Substitutions in an antibody Fv designed against a UPF0033 domain-containing protein

The target was a UPF0033 domain-containing protein, possibly a single domain of it, from unclassified Candidatus Omnitrophota. Its site consisted mostly of loops and strands, with hydrophobic side chains set among charged ones.

Target sequence: MPIIPKLRVDHSLDVRGVARPESYRKAVAQLQAMEENEVLELHLDEGEALNTIPYGLRAEGHEILISEPATTGVRLLVRKRALLT

Starting Fv: VH: EVQLQESGPSLVKPSQTLSLTCSVTGDSVTRGSWSWIRKFPGNKLEYMGYINYSGDTHYHPSLKSRISITRDTSKNQHYLQLSSVTTEDTATYYCANGTGEYWGEGTLVTVSA VL: DIVLTQSPATLSVTPGDSVSLSCRASQSVRKFLHWYQQKSHESPRLLIKYATERNSGIPSRFSGSGSGTDFTLSINSVETEDFGMYFCQQFYVEGETFGGGTKLEIK

Here is the predicted structure of the unmutated complex.
């Protein structure tokens, strides 16, 4: 089997199976512990989570660098921005 | 202002373990991530690895069998250990924050019999 | 590993000249690429982040462009303080790598 390189991320968080609002709160807490411009890998479910969490993170000032399907759910790479307190 | 400073021995014998300390001021090692990078003679840079705020480590695959990065949160320091060194490990070693915005001054480590 | 090939290896210029430094990746790194400057006896200095964004405090004569596999650092009207080494770094996949560097020197 070919070796597929793992994406370089500073932090990883899996919120698949976690209901709102806890899934969003966990993502925000993780980002608050990060330095500006670091990358969070965030795994989330398709459906309501995918339709709402990325929007909320952008509203907090963060950038979604990548959004792509995973084996289950969706993988986001989120860049921490310094616009939050 | 975030400041980083490397310290440790300047001379290490082959087969020994190279051990370096990075002292951090102006931020906590329990926040963000913290990296080690080295520069060989001839101006070649090599990314070695990092430790994140949760204490998780990530190492460059070429070093994975020989490298250990740890931290002491009470001293606000993080550490590099590189085992089984050879003369090819002679380099200037830098610590940096994970985004590469802040770097220490660097410390030259020579591996020689 | 993703190989980053920087060219030219050495670039000799007169202050006031404008120059472009190339970094080519062996496979796509999207925009996950930084540029650093390192002068003699100094630590690397982050110039450009995410391929195109100047770091805080970096003069506007520095600019970055490109994505995927082909990246360029441009210096408009080189100043004497700009001479030194320039490195690109990819951080897209684990096994982060640096380019071999370009030396910018006075003609």
């Amino acid at each position: 089997m070919p070796i597929i390189p793992k994406l370089r991320v500073d932090h990883s968080l899996d919120v698949r199976g976690v209901a709102r609002p806890e899934s969003y709160r966990k993502a925000v807490a993780q980002l608050q512990a990060m330095e500006e411009n670091e990358v969070l890998e965030l795994h989330l479910d398709e459906g309501e989570a995918l339709n709402t969490i990325p929007y909320g993170l952008r509203a907090e000032g963060h950038e979604i660098l990548i959004s792509e399907p995973a084996t289950t759910g969706v993988r986001l790479l989120v860049r921490k921005r310094a616009l939050l307190t | 202002e975030v400041q980083l400073q490397e310290s440790g021995p300047s001379l290490v014998k082959p087969s020994q373990t190279l051990s370096l300390t990075c002292s951090v001021t102006g931020d906590s090692v329990t926040r963000g991530s913290w990296s080690w990078i080295r520069k060989f003679p001839g101006n070649k840079l090599e990314y070695m690895g990092y430790i994140n705020y949760s204490g998780d480590t990530h190492y460059h695959p070429s070093l994975k069998s020989r490298i250990s990065i740890t931290r002491d949160t009470s001293k606000n320091q993080h550490y590099l250990q590189l085992s089984s060194v050879t003369t090819e490990d002679t380099a200037t070693y830098y610590c940096a924050n994970g985004t590469g915005e802040y770097w220490g001054e660097g410390t030259l480590v020579t591996v020689s019999a | 590993d993703i190989v980053l090939t920087q060219s030219p290896a050495t670039l000799s210029v007169t202050p006031g000249d404008s120059v472009s430094l190339s970094c080519r990746a062996s496979q796509s790194v999207r925009k996950f690429l930084h540029w650093y400057q390192q002068k003699s006896h100094e630590s690397p200095r982050l110039l450009i982040k995410y391929a195109t964004e100047r770091n805080s405090g970096i003069p506007s004569r520095f600019s970055g462009s490109g994505s995927g596999t082909d990246f360029t650092l441009s210096i408009n009207s080189v100043e004497t303080e700009d001479f030194g080494m320039y490195f690109c770094q990819q951080f897209y996949v684990e096994g982060e790598t640096f380019g071999g560097g370009t030396k910018l020197e006075i003609k």

All structures and binding outcomes described here were computed, not measured. Numbering is sequential along each chain, and antibody residues are marked heavy-chain or light-chain. Each design was made from, and compared with, the best so far (the reference), initially the starting Fv.

Design 1. Light-chain F32W/Y50F altered two aromatic residues. The phenylalanine had rested against target L65, I66 and L77, while the tyrosine contacted target L65 and R79 and hydrogen-bonded to the N37 backbone. Carrying both substitutions, the Fv was predicted to bind worse than the reference. No reliable pose emerged, and the effects of the larger ring and the missing hydroxyl could not be separated.

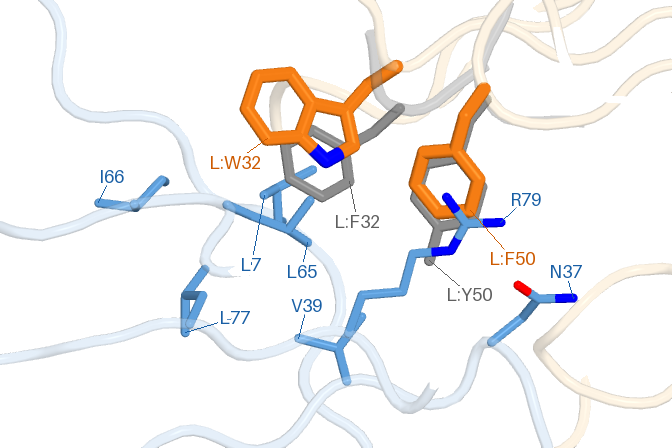
Light-chain F32W/Y50F near target N37, L65, I66, L77 and R79, with old side chains gray, new ones orange and target residues blue. These views use one predicted model apiece and draw its polar contacts as dashes; some don't hold up in repeat predictions, and the text doesn't count them.

Design 2. Light-chain V93I enlarged a CDR-L3 residue lying against target P5. The substitution was about neutral for predicted binding and was not kept. Isoleucine met the same proline, suggesting that its extra carbon added little. Elsewhere, heavy-chain E101 gained a hydrogen bond to target N37.

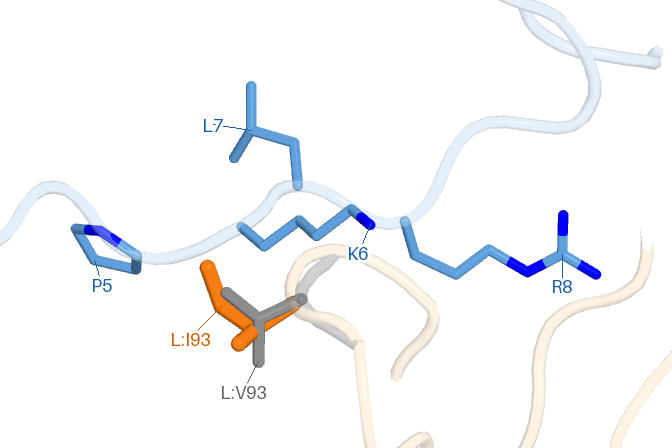
Light-chain V93I with target P5, K6, L7 and R8.

Design 3. Light-chain R30W replaced a CDR-L1 arginine that contacted target I66 and formed a salt bridge with E68. Of the two, the reference was by far the better predicted binder. The variant could not be placed confidently, perhaps because a rigid, neutral indole could reproduce neither the flexibility nor the charge of arginine.

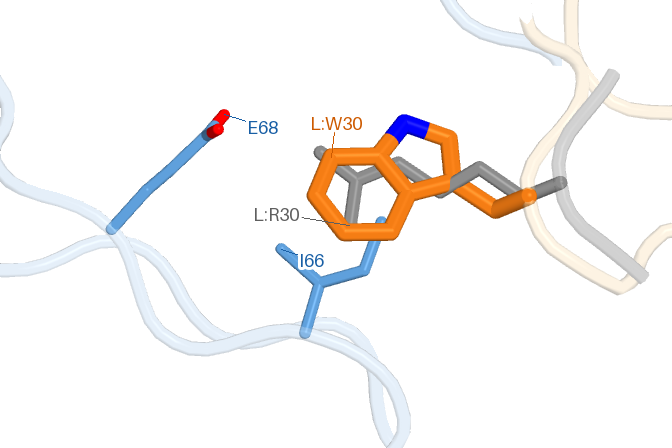
Light-chain R30W with target I66 and E68.

Design 4. Heavy-chain R31K changed a CDR-H1 arginine that formed a salt bridge with target E35, hydrogen-bonded to the M34 backbone and lay near the like-charged K80. With lysine, the Fv was expected to bind much like the reference, which was retained. Only the packing against target E35 survived, so the polar bonds may have been worth little, or their loss was offset by reduced repulsion.

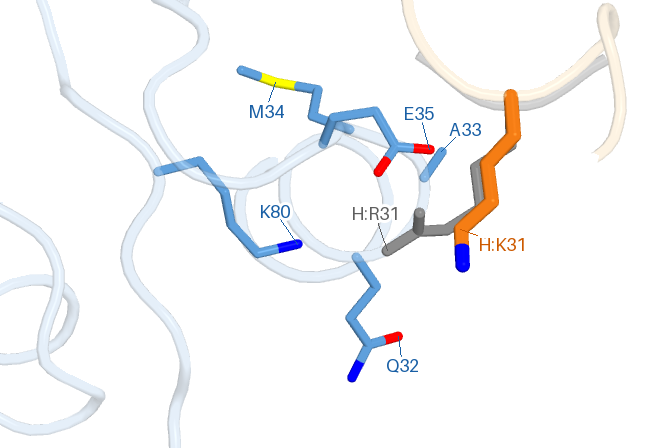
Heavy-chain R31K with target M34, E35 and K80.

Design 5. Heavy-chain Y53N removed a CDR-H2 ring that touched target H11, Q30 and A33 and hydrogen-bonded to Q30. The substitution left modelled binding about level and was not adopted. Asparagine contacted and hydrogen-bonded to target H11, and its backbone paired with that of D10. Contacts also shifted elsewhere in both antibody chains, and gains apparently balanced losses.

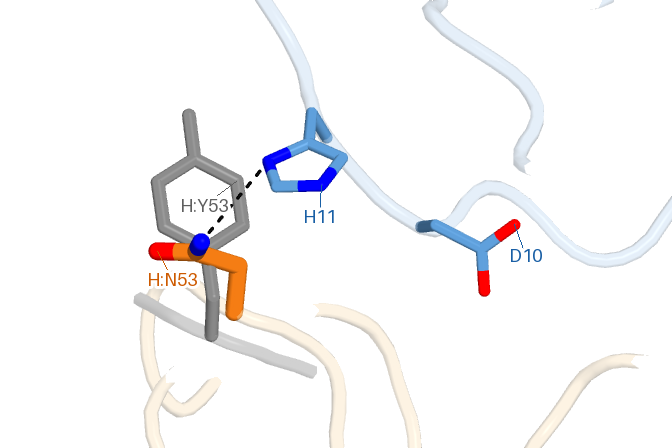
Heavy-chain Y53N with target D10 and H11, the old binder superposed on the new pose.

Design 6. Light-chain F32W, now alone, enlarged the CDR-L1 ring facing target L65, I66 and L77. Between variant and reference, the prediction strongly favored the reference. No dependable pose was obtained, and the indole was plausibly too bulky for this hydrophobic patch. It could therefore have accounted for the loss in design 1, although that loss was smaller.

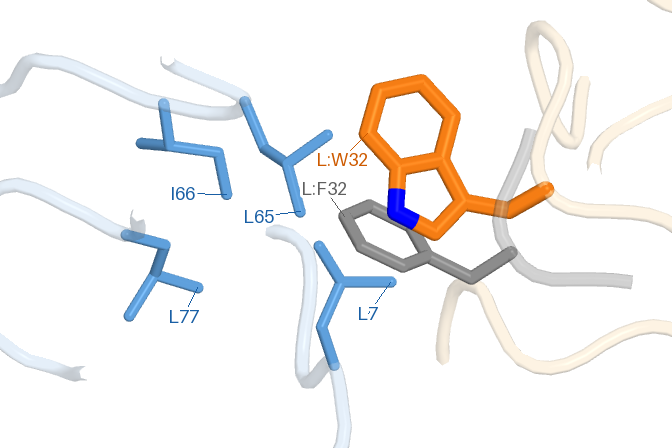
Light-chain F32W with target L7, L65, I66 and L77.

Design 7. Light-chain F32L put a smaller, aliphatic residue in place of the same ring on target L65, I66 and L77. Bearing leucine, the Fv was computed to bind worse than the reference, and its placement was uncertain. Since larger and smaller residues both lost ground, the patch probably suited the size and flat shape of phenylalanine.

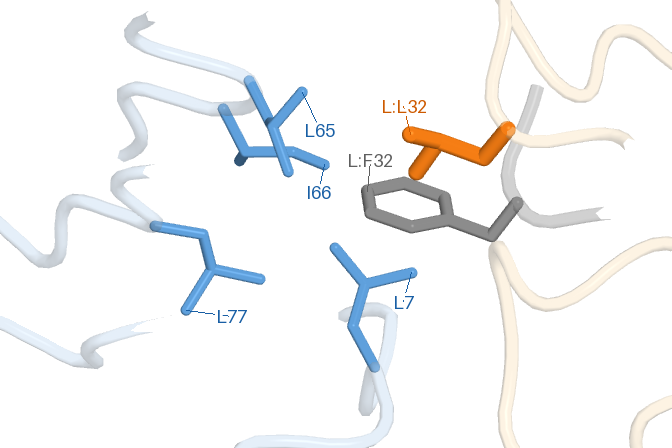
Light-chain F32L with target L7, L65, I66 and L77.

Design 8. Light-chain E94D shortened a CDR-L3 residue that touched target K6 and R8 and shared a backbone hydrogen bond with K6. The substitution was a predicted gain for binding, and this design became the reference. Aspartate kept only the packing against target K6. Elsewhere, heavy-chain R31 gained a salt bridge to target E38, heavy-chain S33 met target R8, and light-chain R30 traded contact with target I66 for a hydrogen bond to the L65 backbone. The shorter acid may have let the whole Fv settle more favorably.

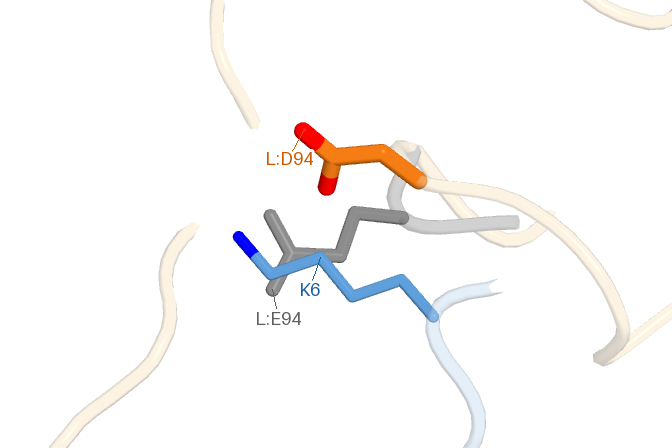
Light-chain E94D with target K6, the old binder superposed on the new pose.

Design 9. Light-chain F91L replaced a CDR-L3 ring that only grazed target L7. Of the pair, the better modelled binder was the reference. Leucine was equally peripheral, and light-chain K31 no longer lay near the like-charged target R79, so the contacts did not explain the loss. The ring may have supported the shape of its loop.

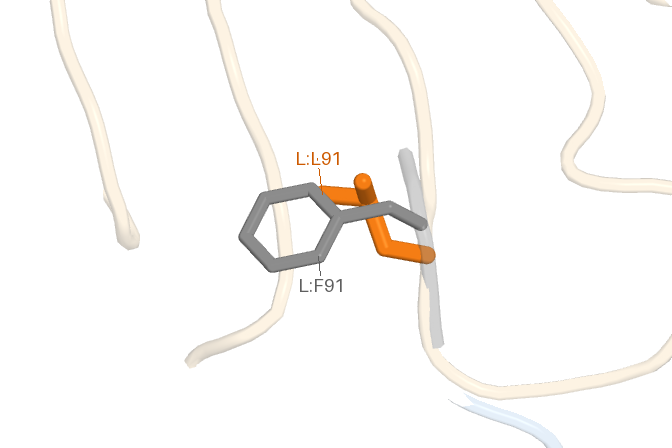
Light-chain F91L, with no target residue near enough to be drawn.

Design 10. Heavy-chain E101S removed a CDR-H3 charge that had no persistent contact with the target. With serine, the Fv was predicted to bind better than the reference, and the substitution was carried forward. Serine made no lasting contact either, leaving the gain without a direct explanation. Weaker long-range repulsion from target E36 and E38 was one possibility.

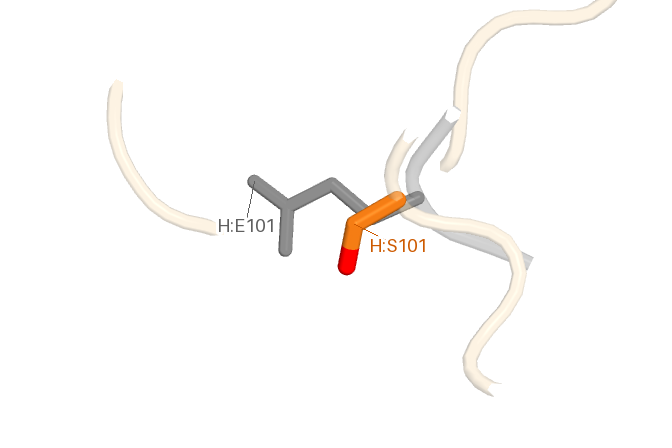
Heavy-chain E101S, with no target residue near enough to be drawn.

Design 11. Heavy-chain G98Y added a large side chain to a CDR-H3 glycine whose backbone hydrogen-bonded to target R8. This was a large loss for computed binding, and no convincing pose was found. Tyrosine probably crowded the arginine or disfavored a backbone conformation accessible to glycine.

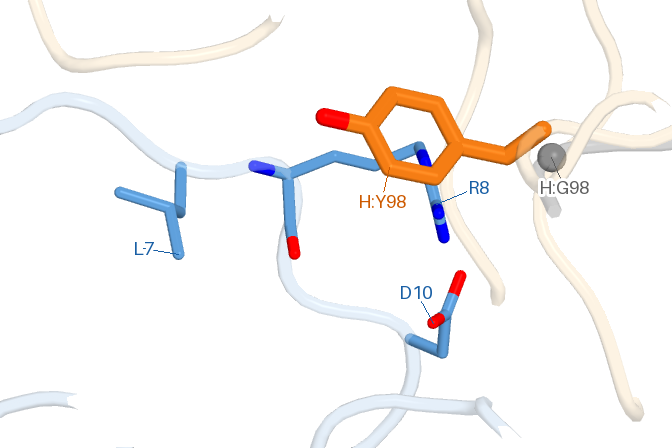
Heavy-chain G98Y with target L7, R8 and D10, the variant superposed on the earlier pose.

Design 12. Heavy-chain S33K replaced a CDR-H1 serine that, in the reference, lay against target R8 and hydrogen-bonded to both R8 and D10. Of the two, the reference was predicted to bind far better. The variant had no well-defined pose. Although lysine could in principle pair with target D10, it was probably too long and brought positive charge too near R8.

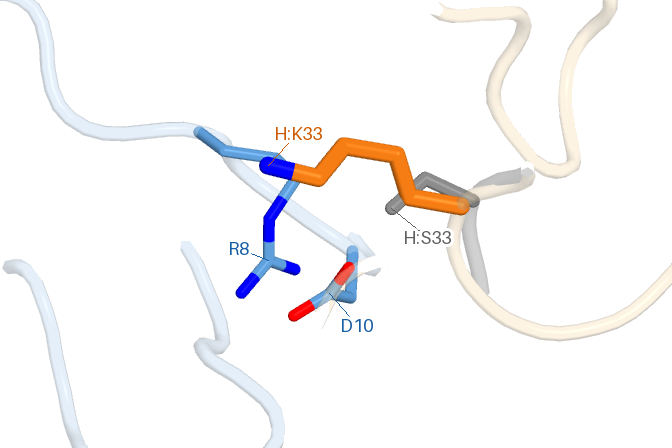
Heavy-chain S33K with target R8 and D10, the variant superposed on the earlier pose.

Design 13. Heavy-chain T99L/light-chain D94L made two polar positions hydrophobic. The CDR-H3 threonine had contacted target N37 and E38, and the aspartate target K6. Carrying both leucines, the Fv was expected to bind far worse than the reference. Heavy-chain L99 kept the same partners, whereas light-chain L94 scarcely reached target K6. Leucine may have suited these polar surroundings poorly, but neither substitution was tested alone.

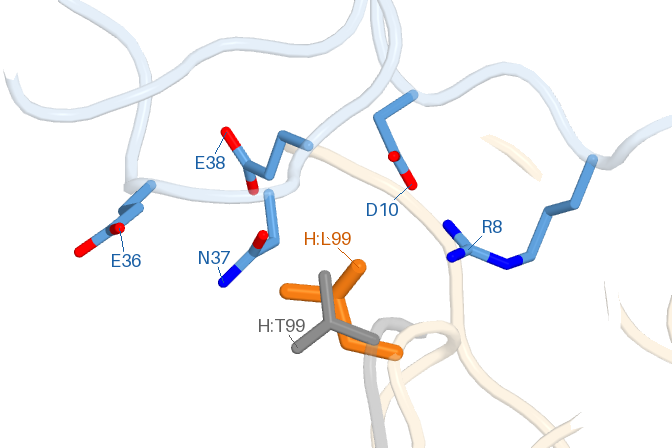
Heavy-chain T99L with target E36, N37 and E38.

Design 14. Heavy-chain S33T/light-chain G95Y changed the serine bonded to target R8 and D10, along with a CDR-L3 glycine lacking stable target contact. The pair was a gain for predicted binding and entered the reference. Threonine preserved the serine's interactions, and tyrosine only brushed target I3. Nearby, light-chain F91 settled against target L7, and light-chain Y92 gained contact with target I4 and a hydrogen bond to the I3 backbone, while light-chain V93 left I3. A closer fit to the target's N-terminal segment may have helped, though neither substitution could be credited individually.

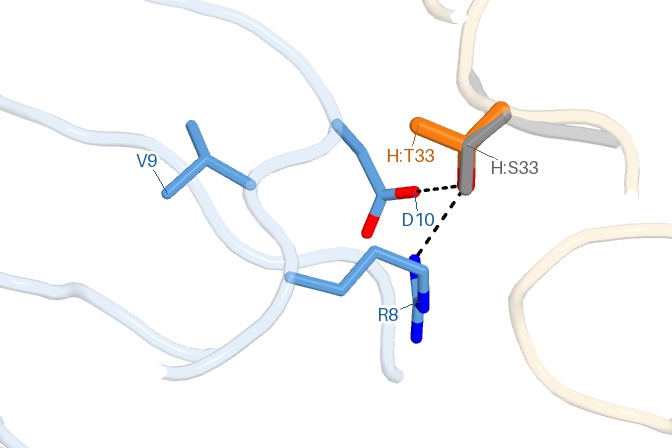
Heavy-chain S33T with target R8, V9 and D10.

Design 15. Heavy-chain T33P replaced the threonine that touched target R8 and hydrogen-bonded to R8 and D10. The better computed binder was the reference, by a wide margin. The variant could not be positioned reliably. Proline lacks both a hydroxyl and a backbone NH, so it likely broke these bonds and may have distorted CDR-H1.

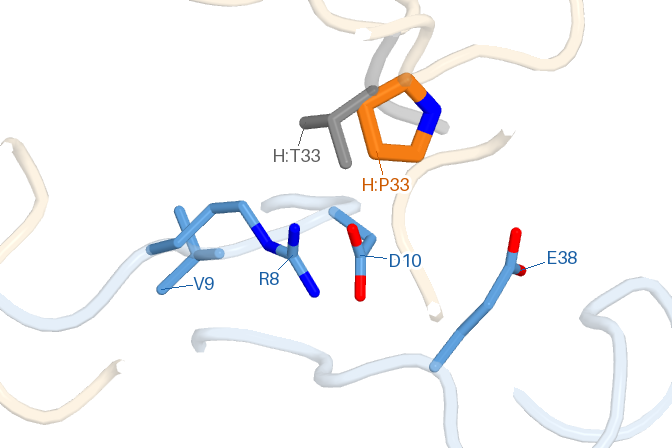
Heavy-chain T33P with target R8, V9, D10 and E38.

Design 14 was the best overall. It combined heavy-chain S33T/E101S with light-chain E94D/G95Y and was predicted to bind far better than the starting Fv, through a confidently modelled interface.

Final Fv: VH: EVQLQESGPSLVKPSQTLSLTCSVTGDSVTRGTWSWIRKFPGNKLEYMGYINYSGDTHYHPSLKSRISITRDTSKNQHYLQLSSVTTEDTATYYCANGTGSYWGEGTLVTVSA VL: DIVLTQSPATLSVTPGDSVSLSCRASQSVRKFLHWYQQKSHESPRLLIKYATERNSGIPSRFSGSGSGTDFTLSINSVETEDFGMYFCQQFYVDYETFGGGTKLEIK

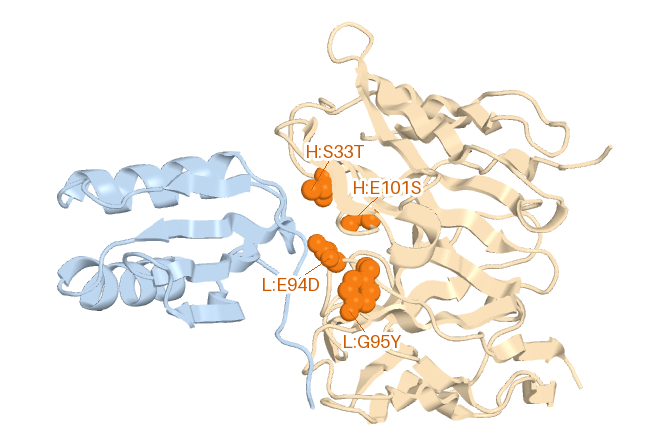
The final complex, with the target pale blue, the Fv pale orange and side chains differing from the start shown as orange spheres.

Taken together, the predictions favored small residues around target R8 and D10: a hydroxyl-bearing serine or threonine at heavy-chain 33, and glycine at heavy-chain 98. Near the hydrophobic target L7 and L65, they favored phenylalanine at light-chain 32 and 91, with arginine preferred to tryptophan at light-chain 30. Salt bridges from light-chain K31 to target E63, and from light-chain E53 to target R79 and R81, also featured but were not tested. The target's N-terminal segment was held largely by light-chain Y92 and a short acid at light-chain 94. Serine was preferred to glutamate at heavy-chain 101, and light-chain Y95 was favored in combination with heavy-chain T33. Heavy-chain 31 and 53 and light-chain 93 each tolerated the one alternative tried. The predictions argued against bulk, positive charge or proline beside target R8, tryptophan at light-chain 30 or 32, and paired leucines at heavy-chain 99 and light-chain 94.